Researcher: The target is a DUF4440 domain-containing protein from Acrobeloides nanus.

Target sequence: MVLSQAQIDEIASNFHEKFVKFLALRDPLKVAACYEPNAVLIQSGQETKVWFGREQITQMLKLFLANYNPNAGDKLTQSLATPNGEYVILQGICEEGGNWKPYEVVLRKQSDGSYLITRDEFKV

Starting minibinder: SSEPLSFLETIDLVNDFVAALRASGKLSEAAIETAQSKVVDALAEKMAKGMPTEEEVEEVLAEVEEEVEEEEEEQ

In silico complex, binder last:
């Protein structure tokens, strides 16, 4: 069965709203639980850094959320998916230090039908 | 440096610290994980009040390293 764009947008926006809500709570464990156990978090741009797996991502999130501004801008600009919805891709821009920077988040459908992040990339 | 660090610069110092501990061969992996967790928790607490300088981060790193080395020696 091929997903419609409306179905893709609904999956992406529901996930994005949940993720942003957890960021605003500044709860690194709740945010980390949105990632697969073996997910990767990627900083790209001038310098590449990678955090492999939920444990490394948790440690990074503890530092990231400590001074997080929940009012920083964030705009989901596009949602894509594989035809069967196994992967859903969120693309957007977020504000950091007065500048808007792109991000791309790849969700993977779990056996229970929920979605978790398998790959998260932000550019600096 | 007397200037507050960015989040990314702070992460760099923590990652370098953990890598140096591992390369030294002086601590078990469990002790290194404890050191990382203690550093992250201490820095997160400071960062909630304002971004630290490099000197402030290095002070935390040194304090935690000493504490973990003493704990490892006590059995």
């Amino acid at each position: 069965m091929v997903l419609s764009q409306a179905q893709i947008d609904e999956i992406a926006s529901n996930f994005h709203e949940k993720f942003v809500k957890f960021l605003a709570l500044r709860d690194p464990l709740k945010v980390a639980a949105c990632y697969e156990p073996n997910a990767v978090l990627i900083q790209s741009g001038q310098e590449t850094k990678v955090w492999f797996g939920r444990e490394q991502i948790t440690q990074m999130l503890k530092l990231f959320l400590a001074n997080y501004n929940p009012n920083a801008g964030d705009k989901l600009t596009q949602s894509l998916a594989t035809p069967n919805g196994e992967y859903v891709i969120l693309q957007g821009i977020c504000e950091e230090g007065g500048n808007w920077k792109p991000y791309e988040v790849v969700l993977r459908k779990q056996s229970d039908g929920s979605y978790l992040i398998t790959r998260d990339e932000f550019k600096v | 440096s007397s200037e507050p660090l960015s989040f990314l610069e702070t992460i760099d110092l923590v990652n370098d610290f953990v890598a140096a501990l591992r390369a030294s061969g002086k601590l078990s992996e469990a002790a290194i994980e404890t050191a990382q967790s203690k550093v992250v928790d201490a820095l997160a607490e400071k960062m909630a009040k304002g971004m630290p300088t490099e000197e402030e981060v290095e002070e935390v790193l040194a304090e935690v390293e000493e504490e973990v080395e003493e704990e490892e020696e006590e059995q």

Modeller: All structures and binding outcomes here come from computation, not measurement.

Researcher: L8M replaces a leucine in the binder's first helix that rests against the target's V124. Would one expect this variant to bind less well than the starting design, our baseline?

Modeller: No, comparable binding is expected, so the baseline stays. The methionine lies against the target's Q43 and K49 instead, apparently trading one contact for others of similar value.

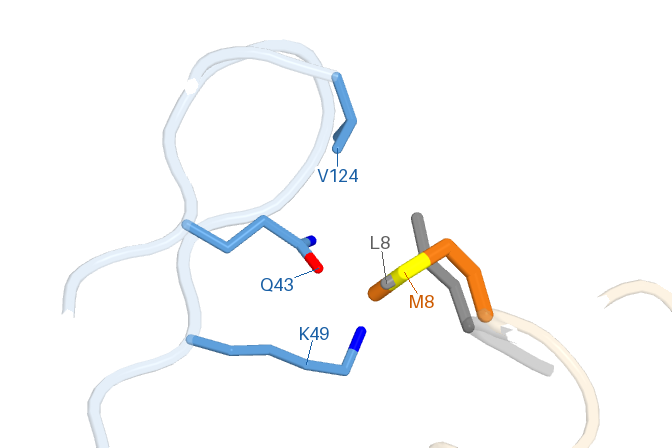
L8M with target Q43, K49 and V124; in close-ups the old side chain is gray, the new one orange and target residues blue. Dashes in these pictures mark polar contacts in a single prediction; the text follows the consensus of the predictions, so the two can differ.

Researcher: Next come V14E, A44M and M47I. Binder V14 grazes target L63, and A44, in the second helix, grazes K62, L63 and A66. M47 packs against L63, with a backbone hydrogen bond to N67. True or false: these replacements cost predicted binding.

Modeller: True, by a wide margin, and no reliable complex emerges. A charge beside L63, extra bulk at 44 or branching at 47 could each be responsible.

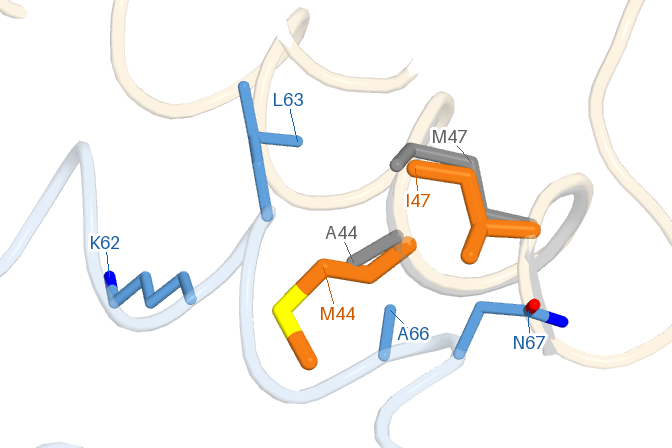
A44M and M47I, overlaid on the earlier pose, with target K62, L63, A66 and N67.

Researcher: Binder D12 forms a salt bridge with target K49 but also sits near the like-charged E47. G50, in a loop, brushes target N67. Is the variant with D12A and G50H a stronger predicted binder than the baseline?

Modeller: No, far weaker. A12 only skims K49, and H50 finds no stable partner. Losing the salt bridge may outweigh any relief from repulsion, though the loop may also need glycine's flexibility.

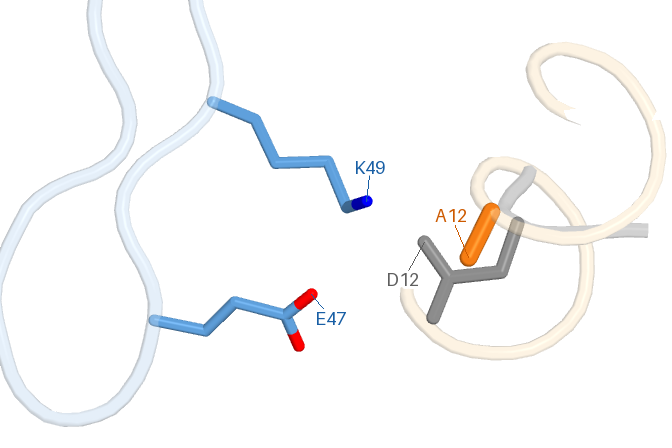
D12A with target E47 and K49.

Researcher: Take L8S, S37Q and M47A. Binder L8 meets target V124, S37 lightly touches Q59, and M47 engages L63 and N67. Is this variant predicted to strengthen or weaken binding?

Modeller: To weaken it. S8 hydrogen-bonds to the target's E47 and K49, and Q37 to E55. A47 keeps the backbone bond but no longer packs against L63, and binder M51 loses N67. The new polar contacts probably fail to repay the lost packing.

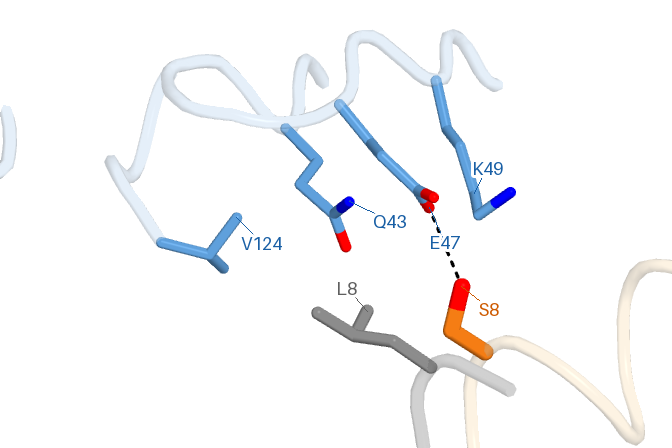
L8S with target Q43, E47, K49 and V124.

Researcher: Binder M51, in the loop, leans on target N67. Would one anticipate weaker binding with M51F?

Modeller: Yes, weaker binding is anticipated. Phenylalanine still packs against N67, so the contacts don't explain the drop. Perhaps a rigid ring suits this polar spot less than a flexible chain.

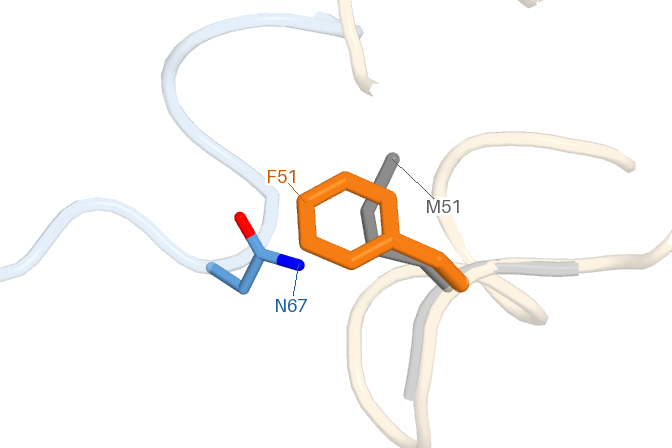
M51F with target N67.

Researcher: Binder F7 sits against the target's M60, L63 and F64, and M47 shares L63. True or false: F7Y with M47R reduces predicted binding.

Modeller: True, and sharply; the variant has no dependable placement. Both replacements bring polar groups to a hydrophobic patch, where shedding their water would be costly, but either could be the cause.

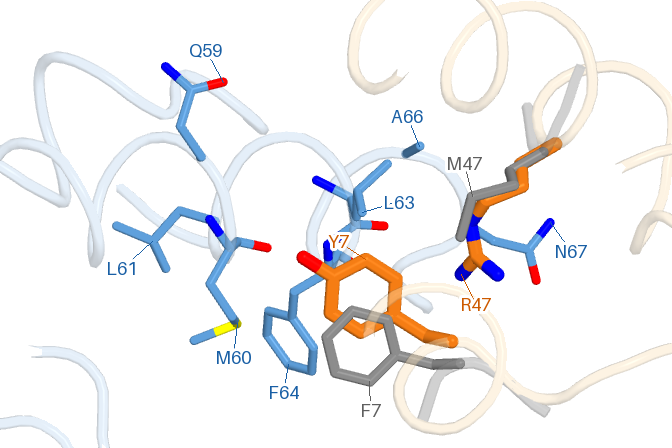
F7Y and M47R, overlaid on the earlier pose, with target Q59, M60, L61, L63, F64, A66 and N67.

Researcher: Binder A44 just reaches target K62, L63 and A66. Does A44V give a stronger binder in the model?

Modeller: No, a weaker one, even though valine packs against those residues and binder M47 gains A66. More contact need not mean a better fit: the branched side chain may hold the helices apart, and valine favors a helix less than alanine does.

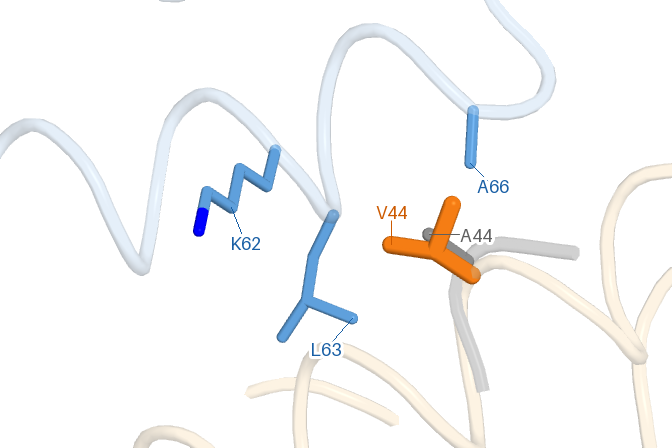
A44V with target K62, L63 and A66.

Researcher: Now E33D, M47Q and A48G. Binder E33 has no regular partner, M47 holds target L63 and N67, and A48 skims A66 and N67. Is binding predicted to strengthen or weaken?

Modeller: To weaken greatly. Q47 hydrogen-bonds to the backbone of L63 in place of methionine's contacts, G48 grazes only A66, and D33 stays unengaged. Lost hydrophobic packing is a plausible cause, as is glycine loosening the helix.

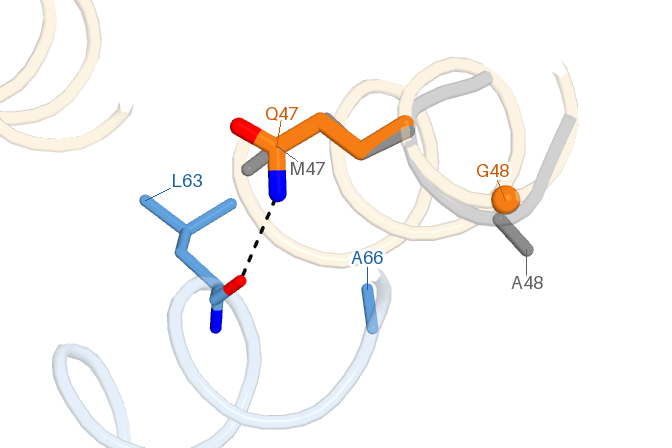
M47Q and A48G with target L63 and A66.

Researcher: Binder I11 packs against target L63, while L61 and E73, in the third helix, make no lasting target contact. Would one expect I11L, L61M and E73A to bind less well than the baseline?

Modeller: No, better binding is expected, and this variant becomes the baseline. L11 reaches the target's W51 and M60, while M61 and A73 stay off the interface. Leucine's shape probably suits that hydrophobic surface, although its effect isn't isolated.

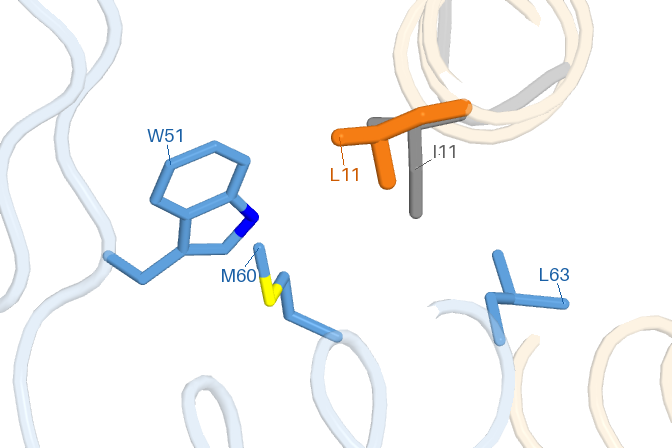
I11L with target W51, M60 and L63.

Researcher: In this baseline, binder V40 nestles against target Q59, K62 and L63. A44 grazes K62, L63 and A66, and M47 retains L63 and N67. True or false: V40A, A44S and M47L together cost predicted binding.

Modeller: True, a great deal, leaving no trustworthy pose. All these positions face L63, so shrinking one, making another polar and reshaping the third may undo the fit around it.

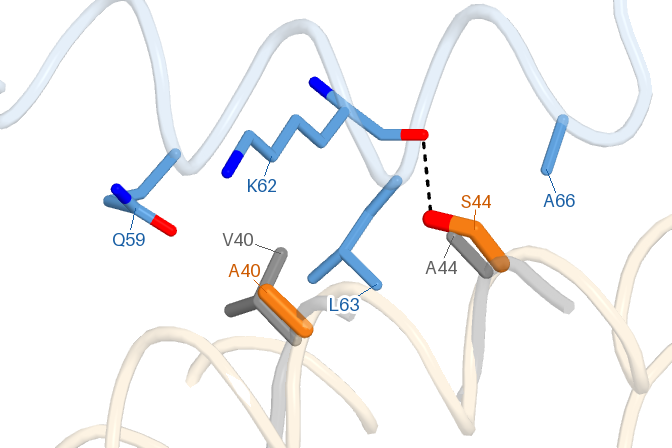
V40A and A44S with target Q59, K62, L63 and A66.

Researcher: Binder E70, in the third helix, has no consistent target contact. Is the E70A variant a stronger predicted binder?

Modeller: No, about equivalent, and it isn't kept. Alanine makes no steady contact either, so this charge seems to matter little.

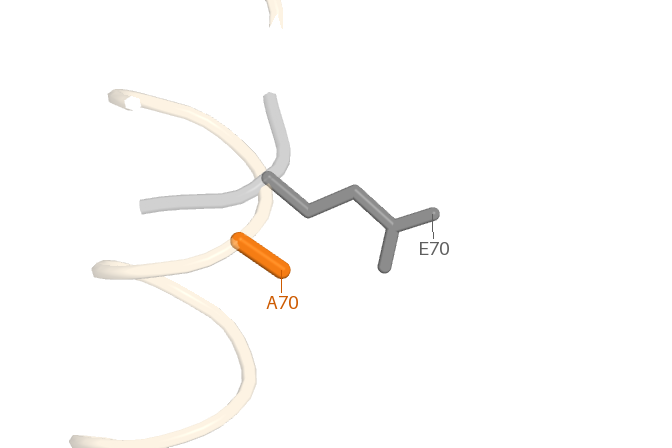
E70A, with no target residue near enough to draw.

Researcher: Binder Q36 brushes target Q59, and D41 forms a salt bridge with K62. Are Q36A and D41N predicted to strengthen or weaken binding?

Modeller: To weaken it severely, with no credible docking. Asparagine has roughly aspartate's shape without its charge, which points to the lost salt bridge, though Q36A may contribute.

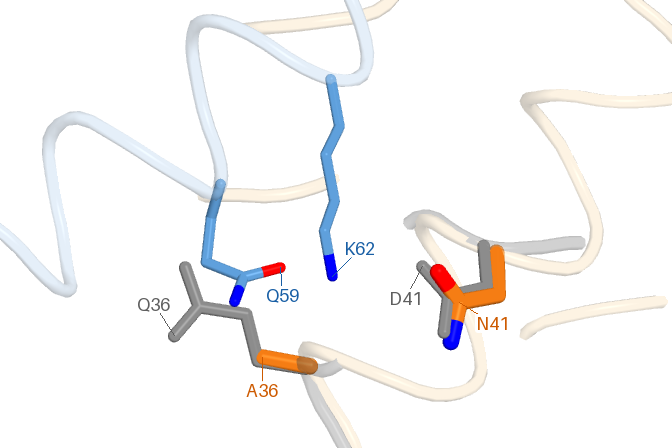
D41N and Q36A, overlaid on the earlier pose, with target Q59 and K62.

Researcher: Back to binder A44 and its light touch on target K62, L63 and A66. Would one anticipate weaker binding with A44F?

Modeller: Yes, much weaker, and the model cannot place the binder with confidence. Together with the milder loss from valine, this suggests there is little room here against the target's helix.

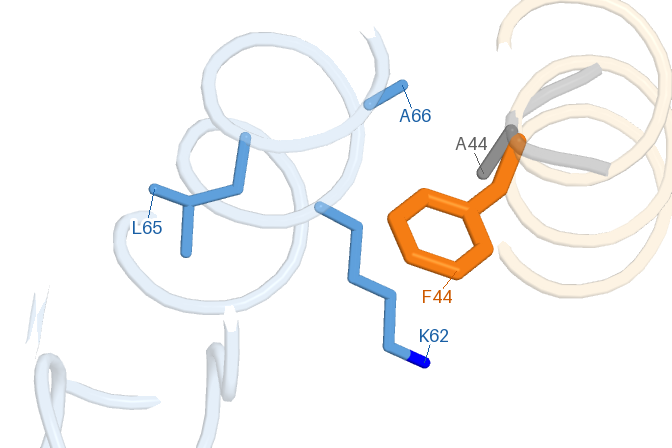
A44F with target K62, L65 and A66.

Researcher: Consider F7H, V14T and D41S. Binder F7 covers target M60, L63 and F64, V14 now packs against L63, and D41 pairs with K62. True or false: predicted binding suffers.

Modeller: True, heavily, and no convincing complex forms. The variant makes hydrophobic contacts more polar and removes the charge facing K62; their shares of the loss can't be separated.

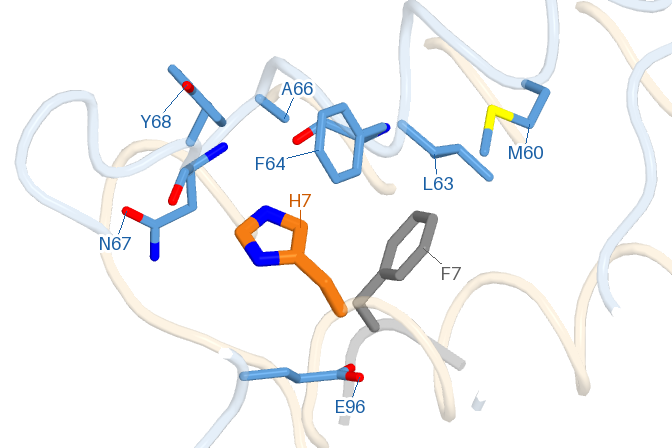
F7H with target M60, L63, F64, A66, N67, Y68 and E96.

Researcher: What about D12E, V40E and A48R? Binder D12 pairs with target K49 near E47, V40 contacts Q59, K62 and L63, and A48 skims A66 and N67. Is this a stronger predicted binder?

Modeller: No, far weaker, with its pose unresolved. Burying a glutamate against L63 seems the likeliest problem, even with K62 nearby, but the longer side chains at 12 and 48 could also interfere.

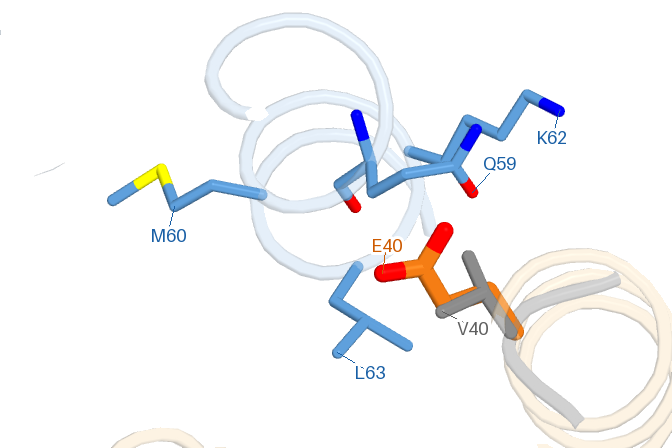
V40E, overlaid on the earlier pose, with target Q59, M60, K62 and L63.

Researcher: F7V and L8N replace the binder's ring on target M60, L63 and F64 and its leucine on V124. Is binding predicted to strengthen or weaken?

Modeller: To strengthen, and both replacements enter the baseline. V7 only grazes L63 and F64, but N8 hydrogen-bonds to the target's strand residues Q43 and K49, and binder L11 gains L63. The smaller valine may let the helix settle while asparagine satisfies polar partners. Neither can take sole credit, and serine also formed hydrogen bonds here in a variant that fared worse.

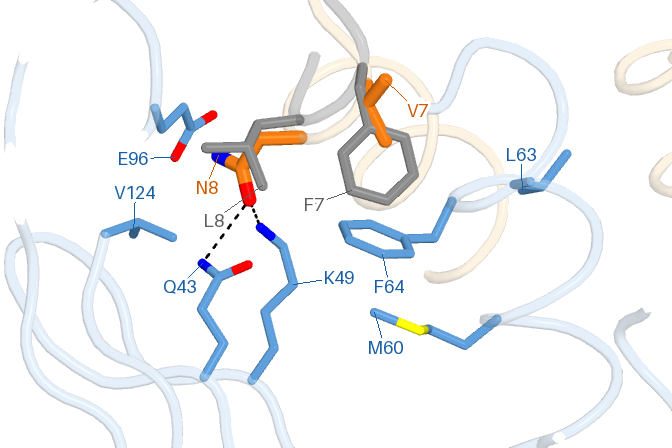
F7V and L8N with target Q43, K49, M60, L63, F64, E96 and V124.

Researcher: Binder L11 now lies against target W51, M60 and L63. Would one expect L11W to bind less well than the baseline?

Modeller: No, better binding is expected, making this the new baseline. Tryptophan keeps those partners and adds Q59, and binder V7 packs more closely against L63. Binder V14 loses L63 and M51 loses N67, but the broad ring probably more than compensates by filling the space between the target's strand and helix.

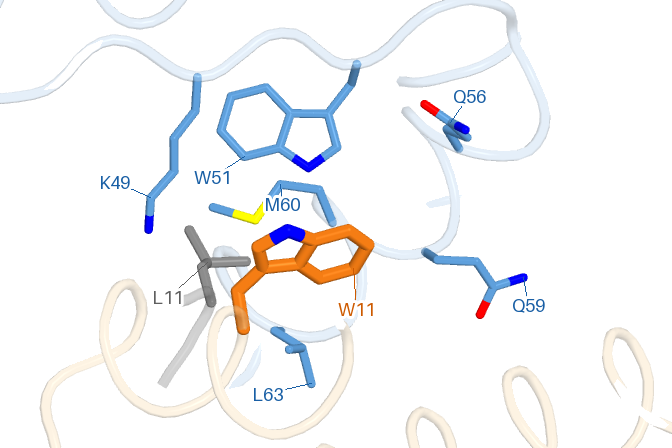
L11W with target K49, W51, Q56, Q59, M60 and L63.

Researcher: Binder D41 still has its salt bridge to target K62. True or false: D41S alone costs predicted binding.

Modeller: True, and the loss is large, with no reliable pose remaining. Serine is short and uncharged, so the bridge appears essential. That fits the earlier variants that removed this charge.

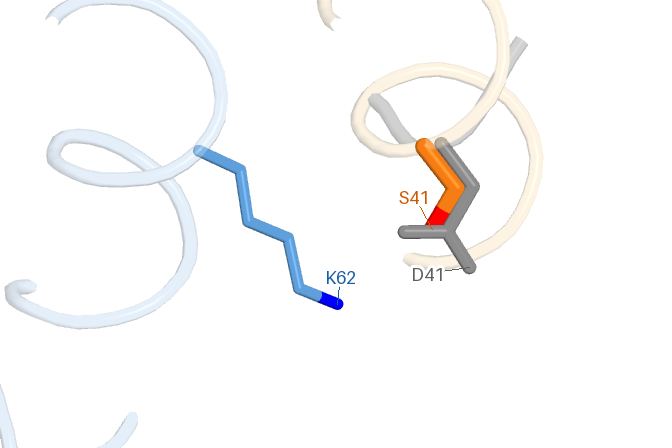
D41S, overlaid on the earlier pose, with target K62.

Researcher: Which design is best overall?

Modeller: The variant that introduced W11. Relative to the start it carries F7V, L8N, I11W, L61M and E73A, with a confidently modelled interface and far better predicted binding.

Final sequence: SSEPLSVNETWDLVNDFVAALRASGKLSEAAIETAQSKVVDALAEKMAKGMPTEEEVEEVMAEVEEEVEEEEAEQ

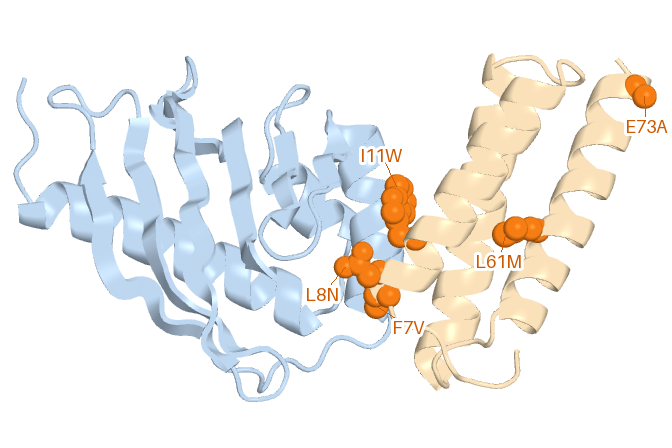
The final complex, with the target pale blue, the binder pale orange and side chains that differ from the start as orange spheres.

Researcher: What does this target want from a binder?

Modeller: The predictions favor hydrophobic packing around the target's L63, flanked by polar anchors. On the binder's first helix, that means a large aromatic at 11 against W51, Q59, M60 and L63. Valine at 7, against L63 and F64, is favored together with asparagine at 8, which hydrogen-bonds to Q43 and K49. Aspartate at 12 also pairs with K49.

On the second helix, they favor valine at 40, aspartate at 41 for the target's K62, a small alanine at 44, and methionine at 47 against L63, with its backbone bonded to N67. The evidence is most direct at 11, 41 and 44, since 12, 40 and 47 changed only in combinations.

They disfavor removing the charge at 41, enlarging 44 and placing phenylalanine at 51. Less certainly, they argue against dropping the acid at 12 or crowding L63 with polar or charged side chains.